# A nanobody against Veillonella ThiS, swap by swap

The starting design was a 126-residue nanobody (VHH) that sat against the sulfur carrier protein ThiS from Veillonella, using both its CDR3 and its framework face. Every structure and binding verdict here came from computation, with nothing measured in the lab.

Target: MVRLLVNGNSVEIAEPISLAHWLESKGYGIKTVAVELDGTIVGPEAYEAIILSDGMQIEVVSFVGGG

Starting binder: QVQLQESGGGLVQPGSSLRLSCAASGFNIEDYNMHWVRQAPGKGPEWVSIIEAEDGSTNYATSVKGRFSISRDNPSKTLYLQMNSLRPEDSAVYYCAREVTTPEEYEDARRGLGYRGQGTQVTVSS

The predicted pose of the binder on its target:
């Protein structure tokens, strides 16, 4: 059980997964989002290599939202 | 060594404008996506804006779109945020940030190695 704080809300996932996998599972377009992970802005080149673990704080914003 | 230093913040009245600057050293700002992030007391960080490395495309959080403008001057390694029509809810410490592109950079950034500056305080109150 991994507990995350996502955009200010508690979220639980069953097991550690890559940031890339998590973003895809939530339907984010990875070329159209800004991701801040524990105070660090992370680009798509690093998504696959970063594994989400318990207690991480994620801020995700889609800058093509609405359209 | 990557370093960023923000400046240009201050205490202003609602409706005012400010221009923030971010001096970069240790890298060329045109090679990386650059961001502005802000954090108000007692709140989590809020993403504000991006300027993309490749083509200089810009985007903004909905809360600032139409009021804020991100730009850069690549020869001087300086990133800017022009903030117009400031509101009390814009009050925060503003940080510029370099997007990390590798897991090694992410680990370095977590250790405080200059991928975000110390911030500049913007206070908007009457």

Numbering is sequential along each chain and follows no antibody scheme. CDR3 covered the target from L37 to I50, with binder V100 making backbone hydrogen bonds to target I41 and G43. Binder H35 and V37 flanked target I41, while binder W47, I50 and N59 gathered around target F63. Each variant was built on the template, meaning the best design so far.

## CDR2 and the center of CDR3

The first variant was N59I/V100M. Binder N59 had touched target F63, and the V100 side chain had rested against target T40 and V42. Taken together, the swaps appeared to disfavor predicted binding, so the template stayed. The variant could not be placed reliably. A long methionine may fit poorly beside the backbone pairing, but neither swap was tested alone.

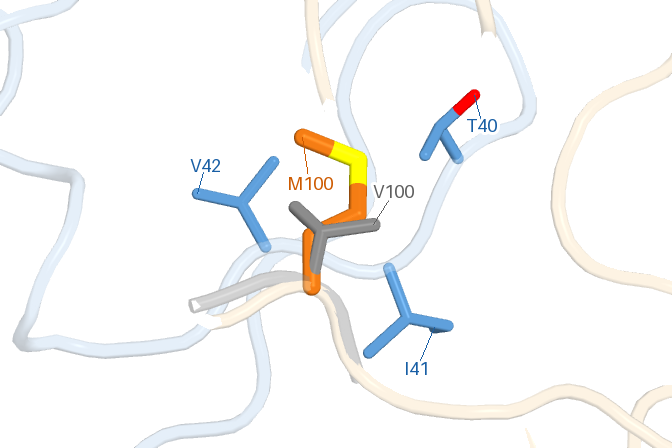
Binder V100M near target T40, I41 and V42, with the old side chain gray, the new one orange and target residues blue. The close-ups each come from a single predicted structure, whose polar contacts are dashed; the text goes by what most predictions agree on, which may be fewer bonds.

Next came Y106F/A109S. Binder Y106 had lain against target L37, T40, V42 and I50, and A109 against target T40. Within the binder, this change increased predicted affinity, and it became the template. F106 additionally reached target M56, S109 hydrogen-bonded to target T40, and binder R110 gained a salt bridge to target D38. Plausibly, losing a hydroxyl suited the largely hydrophobic patch, while adding one suited the threonine.

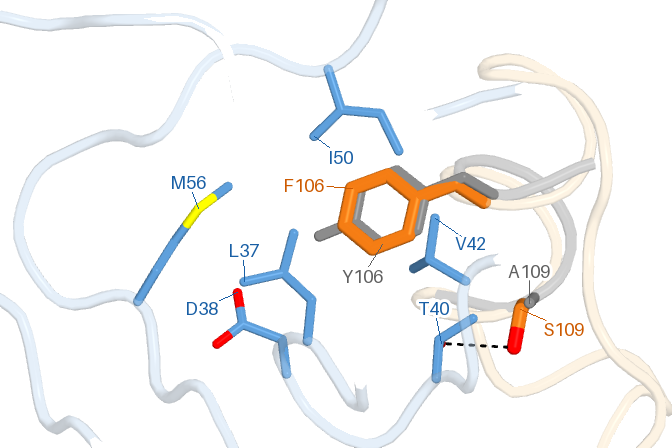
Binder Y106F/A109S with target L37, D38, T40, V42, I50 and M56.

S109Q/R110N replaced the partners of target T40 and D38. As a variant of the template, it was predicted to be a far weaker binder and was dropped. No dependable pose emerged. Glutamine may be too long for serine's hydrogen bond, and asparagine lacks the charge for a salt bridge.

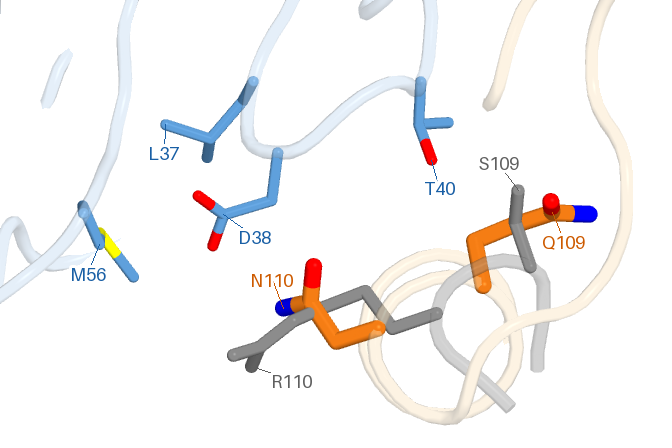
Binder S109Q/R110N with target L37, D38, T40 and M56.

## CDR3 along the target's helix and loop

T101N altered a binder residue lying against target E45. The modelled interaction was essentially unaffected, and the template kept threonine. Asparagine made the same contact, suggesting that either small polar side chain could serve.

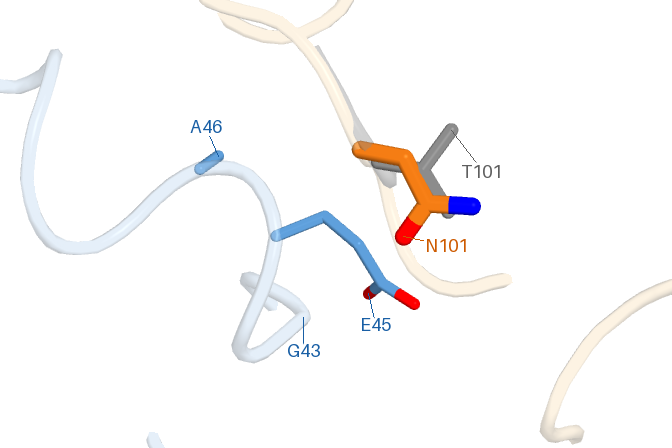
Binder T101N beside target G43, E45 and A46.

T102I/S109P changed a threonine that had grazed target A46 and the serine bonded to target T40. When the pair was introduced, predicted binding was greatly weakened, and neither swap was kept. The binder sat differently, with I102 against target V64 and P109 lacking any steady contact. Proline removes the hydroxyl and restricts the backbone, which may have reshaped CDR3.

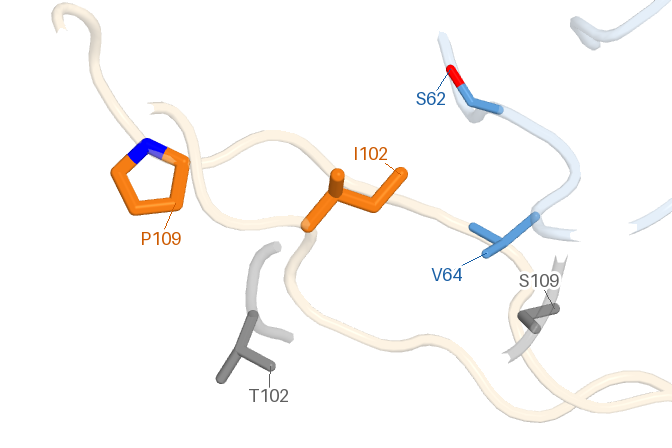
Binder T102I/S109P near target S62 and V64, with the template overlaid on the variant's pose.

V100I/S109L enlarged two binder residues touching target T40, with V100 also meeting target V42. Together they appeared to strongly disfavor binding in the prediction and were discarded. The pose was too uncertain to read. Crowding around target T40 is a reasonable guess, and leucine cannot supply serine's side-chain hydrogen bond.

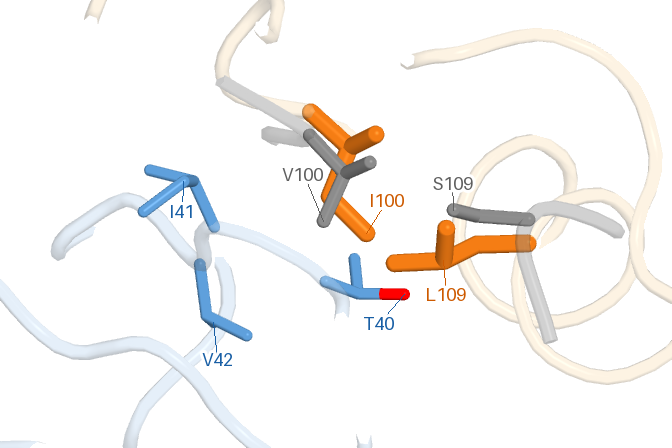
Binder V100I/S109L overlaid on the template's pose, with target T40, I41 and V42.

P103L replaced a proline that had touched target A49. This single change increased the binder's predicted affinity and joined the template. L103 now met target I50, part of the patch under binder F106. Leucine probably extended that hydrophobic cluster, though freeing the backbone may also have helped.

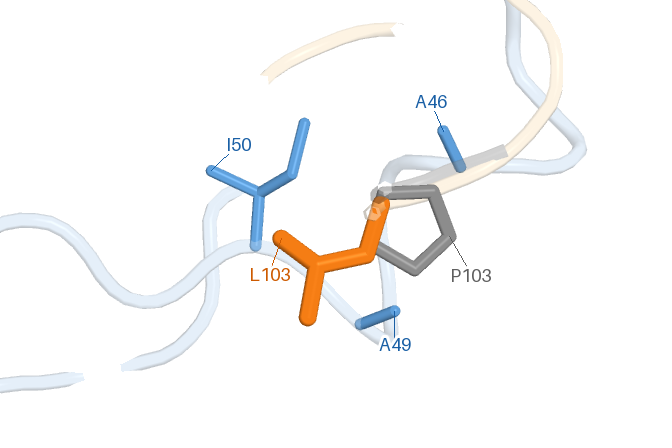
Binder P103L near target A46, A49 and I50.

## The target's tail and hydrophobic patch

In N59H/R111Q, the old asparagine had touched target F63, while the arginine had no persistent contact. This variant was a stronger predicted binder and became the template. H59 touched both target F63 and G65, although binder E99 lost contact with target V42. The ring's reach along the tail is the likelier explanation, but R111Q may have contributed.

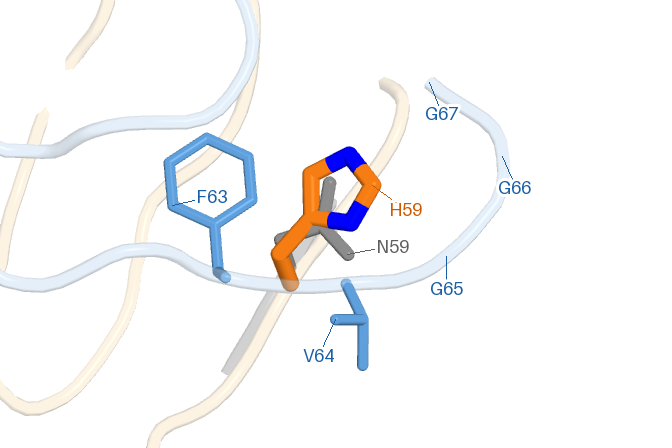
Binder N59H beside the target tail, F63 through G67.

F106Y restored the hydroxyl on the ring contacting target L37, T40, V42, I50 and M56. The computed interaction suffered, so phenylalanine stayed. Tyrosine lost target M56, and the bridge from binder R110 to target D38 disappeared. This isolated swap suggested that the patch prefers a wholly nonpolar ring.

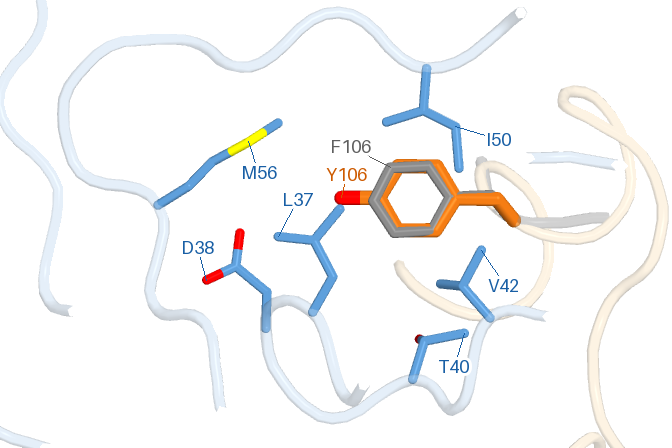
Binder F106Y among target L37, D38, T40, V42, I50 and M56.

H59N/T101P changed the histidine on target F63 and G65 and the threonine on target E45. With both introduced, predicted binding was sharply weakened, and the template stood. N59 lost target G65, P101 still touched target E45, and binder E99 regained target V42. These small shifts hardly explain so large a drop; proline may have strained the backbone next to binder V100.

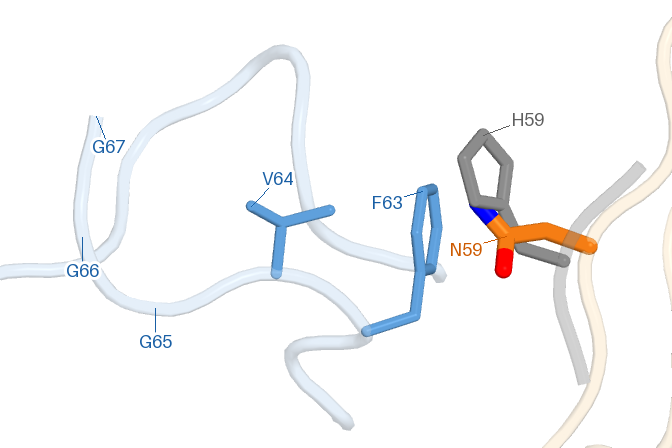
Binder H59N with target F63 through G67.

S57A changed a CDR2 serine with no lasting target contact. Taken on its own, it appeared binding-neutral in the model and was not adopted. Alanine made no steady contact either, so the hydroxyl probably mattered little.

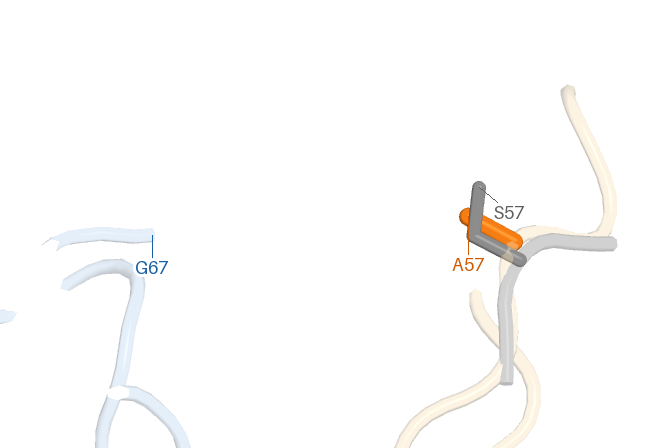
Binder S57A and target G67.

T101N/F106Y paired swaps at the residues facing target E45 and the hydrophobic patch. The change decreased predicted affinity and was set aside. N101 kept its contact, but Y106 lost target V42 and M56, and the salt bridge to target D38 broke. Given the single swaps, tyrosine was the likely cause.

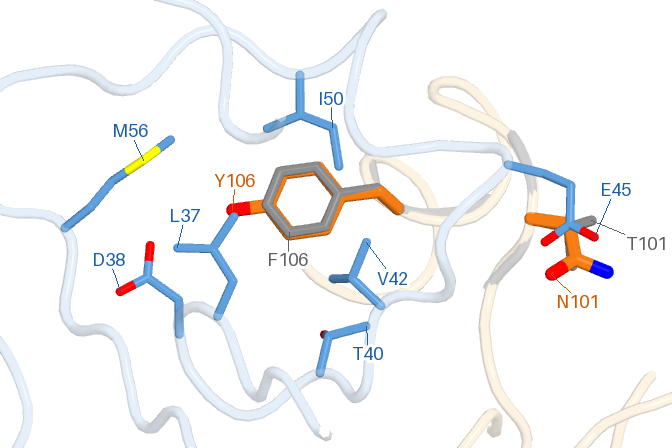
Binder T101N/F106Y with target L37, D38, T40, V42, E45, I50 and M56.

I50L/F106Y combined that ring swap with one at the binder's own I50, which had touched target F63. The variant was a weaker predicted binder than the template and was not kept. L50 still met target F63, while binder P45 lost target E59. Y106 hydrogen-bonded to target D38 but again missed target M56, so finding the hydroxyl a partner was apparently not enough.

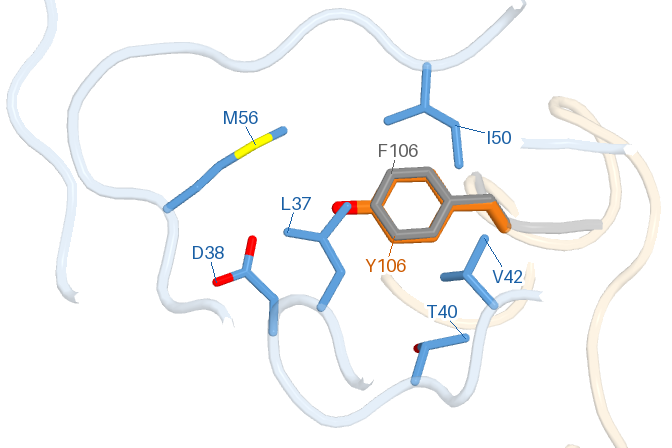
Binder F106Y with target residues including D38, I50 and M56.

## Around target I41 and the acidic residues

H35E/R110L replaced the histidine against target I41 and the arginine paired with target D38. The modelled interaction suffered, leaving the template unchanged. E35 still touched target I41, but binder V37 and A97 no longer did. L110 only brushed target D38, and binder R116 lost its salt bridge to target E36. Making the binder more negative probably suited this acidic surface poorly.

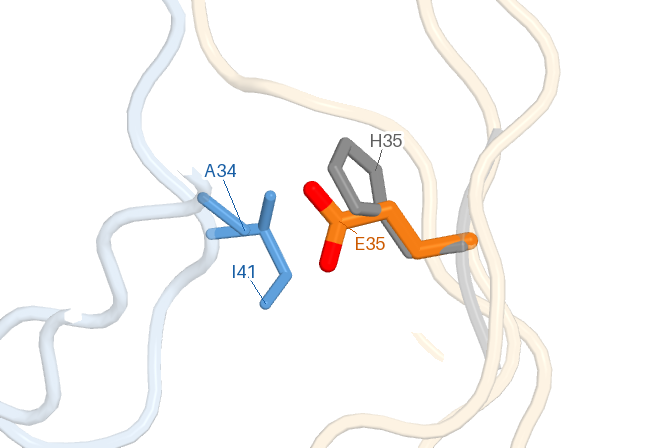
Binder H35E near target A34 and I41.

E99Y/F106L changed a glutamate that touched target G43, close to the like-charged target E45, along with the ring on the hydrophobic patch. Taken together, the swaps appeared to heavily disfavor predicted binding and were dropped. No trustworthy pose was obtained. Any relief of charge repulsion may have been outweighed by tyrosine's bulk or leucine's smaller surface.

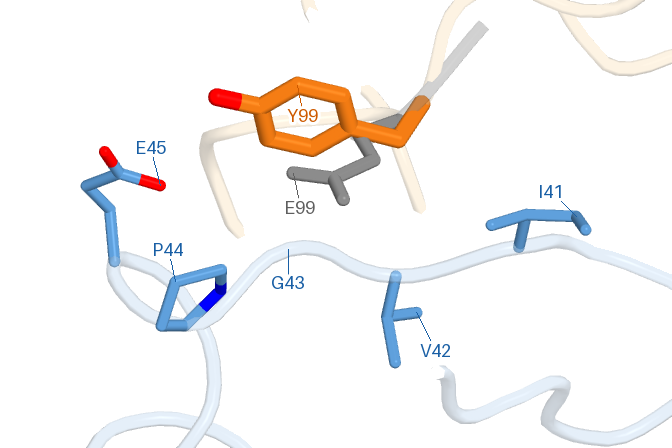
Binder E99Y beside target I41 through E45.

## Binder positions 59 and 106

H59N/F106Y altered the residues on the target's tail and hydrophobic patch. When they were introduced, predicted binding was greatly weakened, and the template remained. N59 lost target G65, and Y106 lost target V42 and M56. The drop exceeded that of F106Y alone, suggesting that histidine made its own contribution.

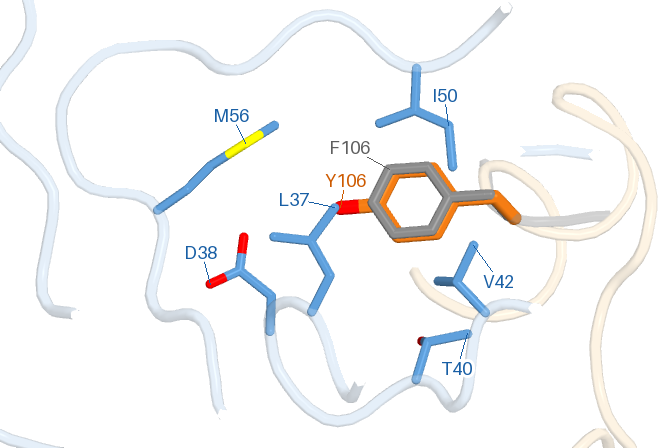
Binder F106Y against target L37, D38, T40, V42, I50 and M56.

H59N/L103P restored starting residues in place of the histidine on the tail and the leucine on target I50. This change lowered expected affinity and was not carried forward. N59 lost target G65, P103 returned to target A49, and binder E99 regained target V42. Shorter reach at either position could account for the result.

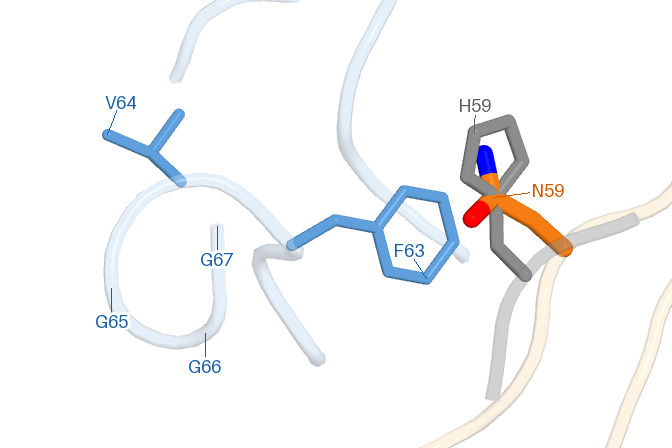
Binder H59N alongside target F63 through G67.

H59K put a flexible, charged chain where the ring had touched target F63 and G65. As a variant of the template, it was a weaker predicted binder, so histidine stayed. Lysine kept only target F63, and binder E99 again picked up target V42. Length alone seemed insufficient, and a flat ring may lie better along the glycine-rich tail.

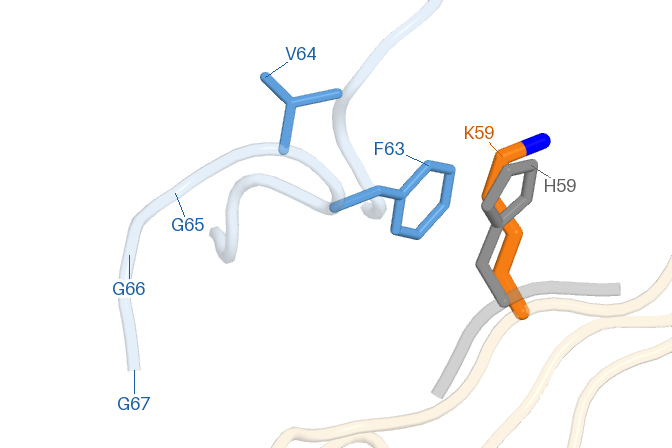
Binder H59K with target F63 through G67.

T101H/F106G changed the threonine on target E45 and the ring spanning the hydrophobic patch. The predicted interaction suffered badly, and the variant was discarded. It had no reliable pose. Glycine would leave the patch uncovered, which is the likeliest cause, although T101H was never tested alone.

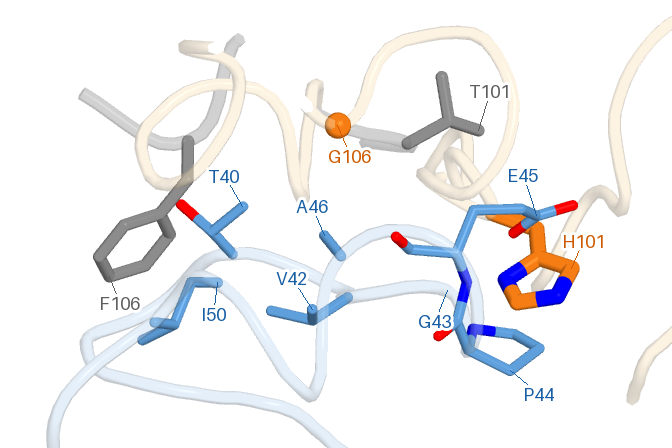
Binder T101H/F106G overlaid on the template's pose, with target residues including T40, V42, E45 and I50.

## What ThiS wants from a binder

The best design carried N59H/P103L/Y106F/A109S/R111Q. It was predicted to bind far better than the start, with moderate confidence in the modelled interface.

Final binder: QVQLQESGGGLVQPGSSLRLSCAASGFNIEDYNMHWVRQAPGKGPEWVSIIEAEDGSTHYATSVKGRFSISRDNPSKTLYLQMNSLRPEDSAVYYCAREVTTLEEFEDSRQGLGYRGQGTQVTVSS

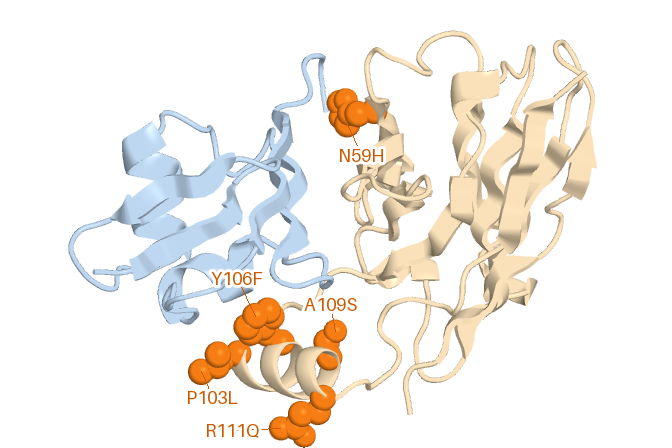
The final complex, with the target pale blue, the binder pale orange and side chains differing from the start as orange spheres.

The predictions favored nonpolar coverage of target L37, V42, I50 and M56, supplied by phenylalanine at binder position 106 and leucine at 103. At the target's tail, they favored histidine at binder 59, with binder W47 and I50 also surrounding target F63.

Along the target's central loop, the best design retained V100 with its backbone hydrogen bonds and used a small hydroxyl-bearing residue, S109, against target T40. Binder H35, V37 and A97 enclosed target I41, while binder R110 and R116 paired with target D38 and E36. Support for these positions was less direct, resting on contacts and combined swaps.

Mild swaps at binder 57 and 101 were tolerated. The predictions argued most directly against tyrosine at 106, proline at 103 and lysine at 59. From paired swaps, they also counseled against shrinking 106, enlarging 100 or 109, putting proline at 101 or 109, and removing positive charge opposite target D38.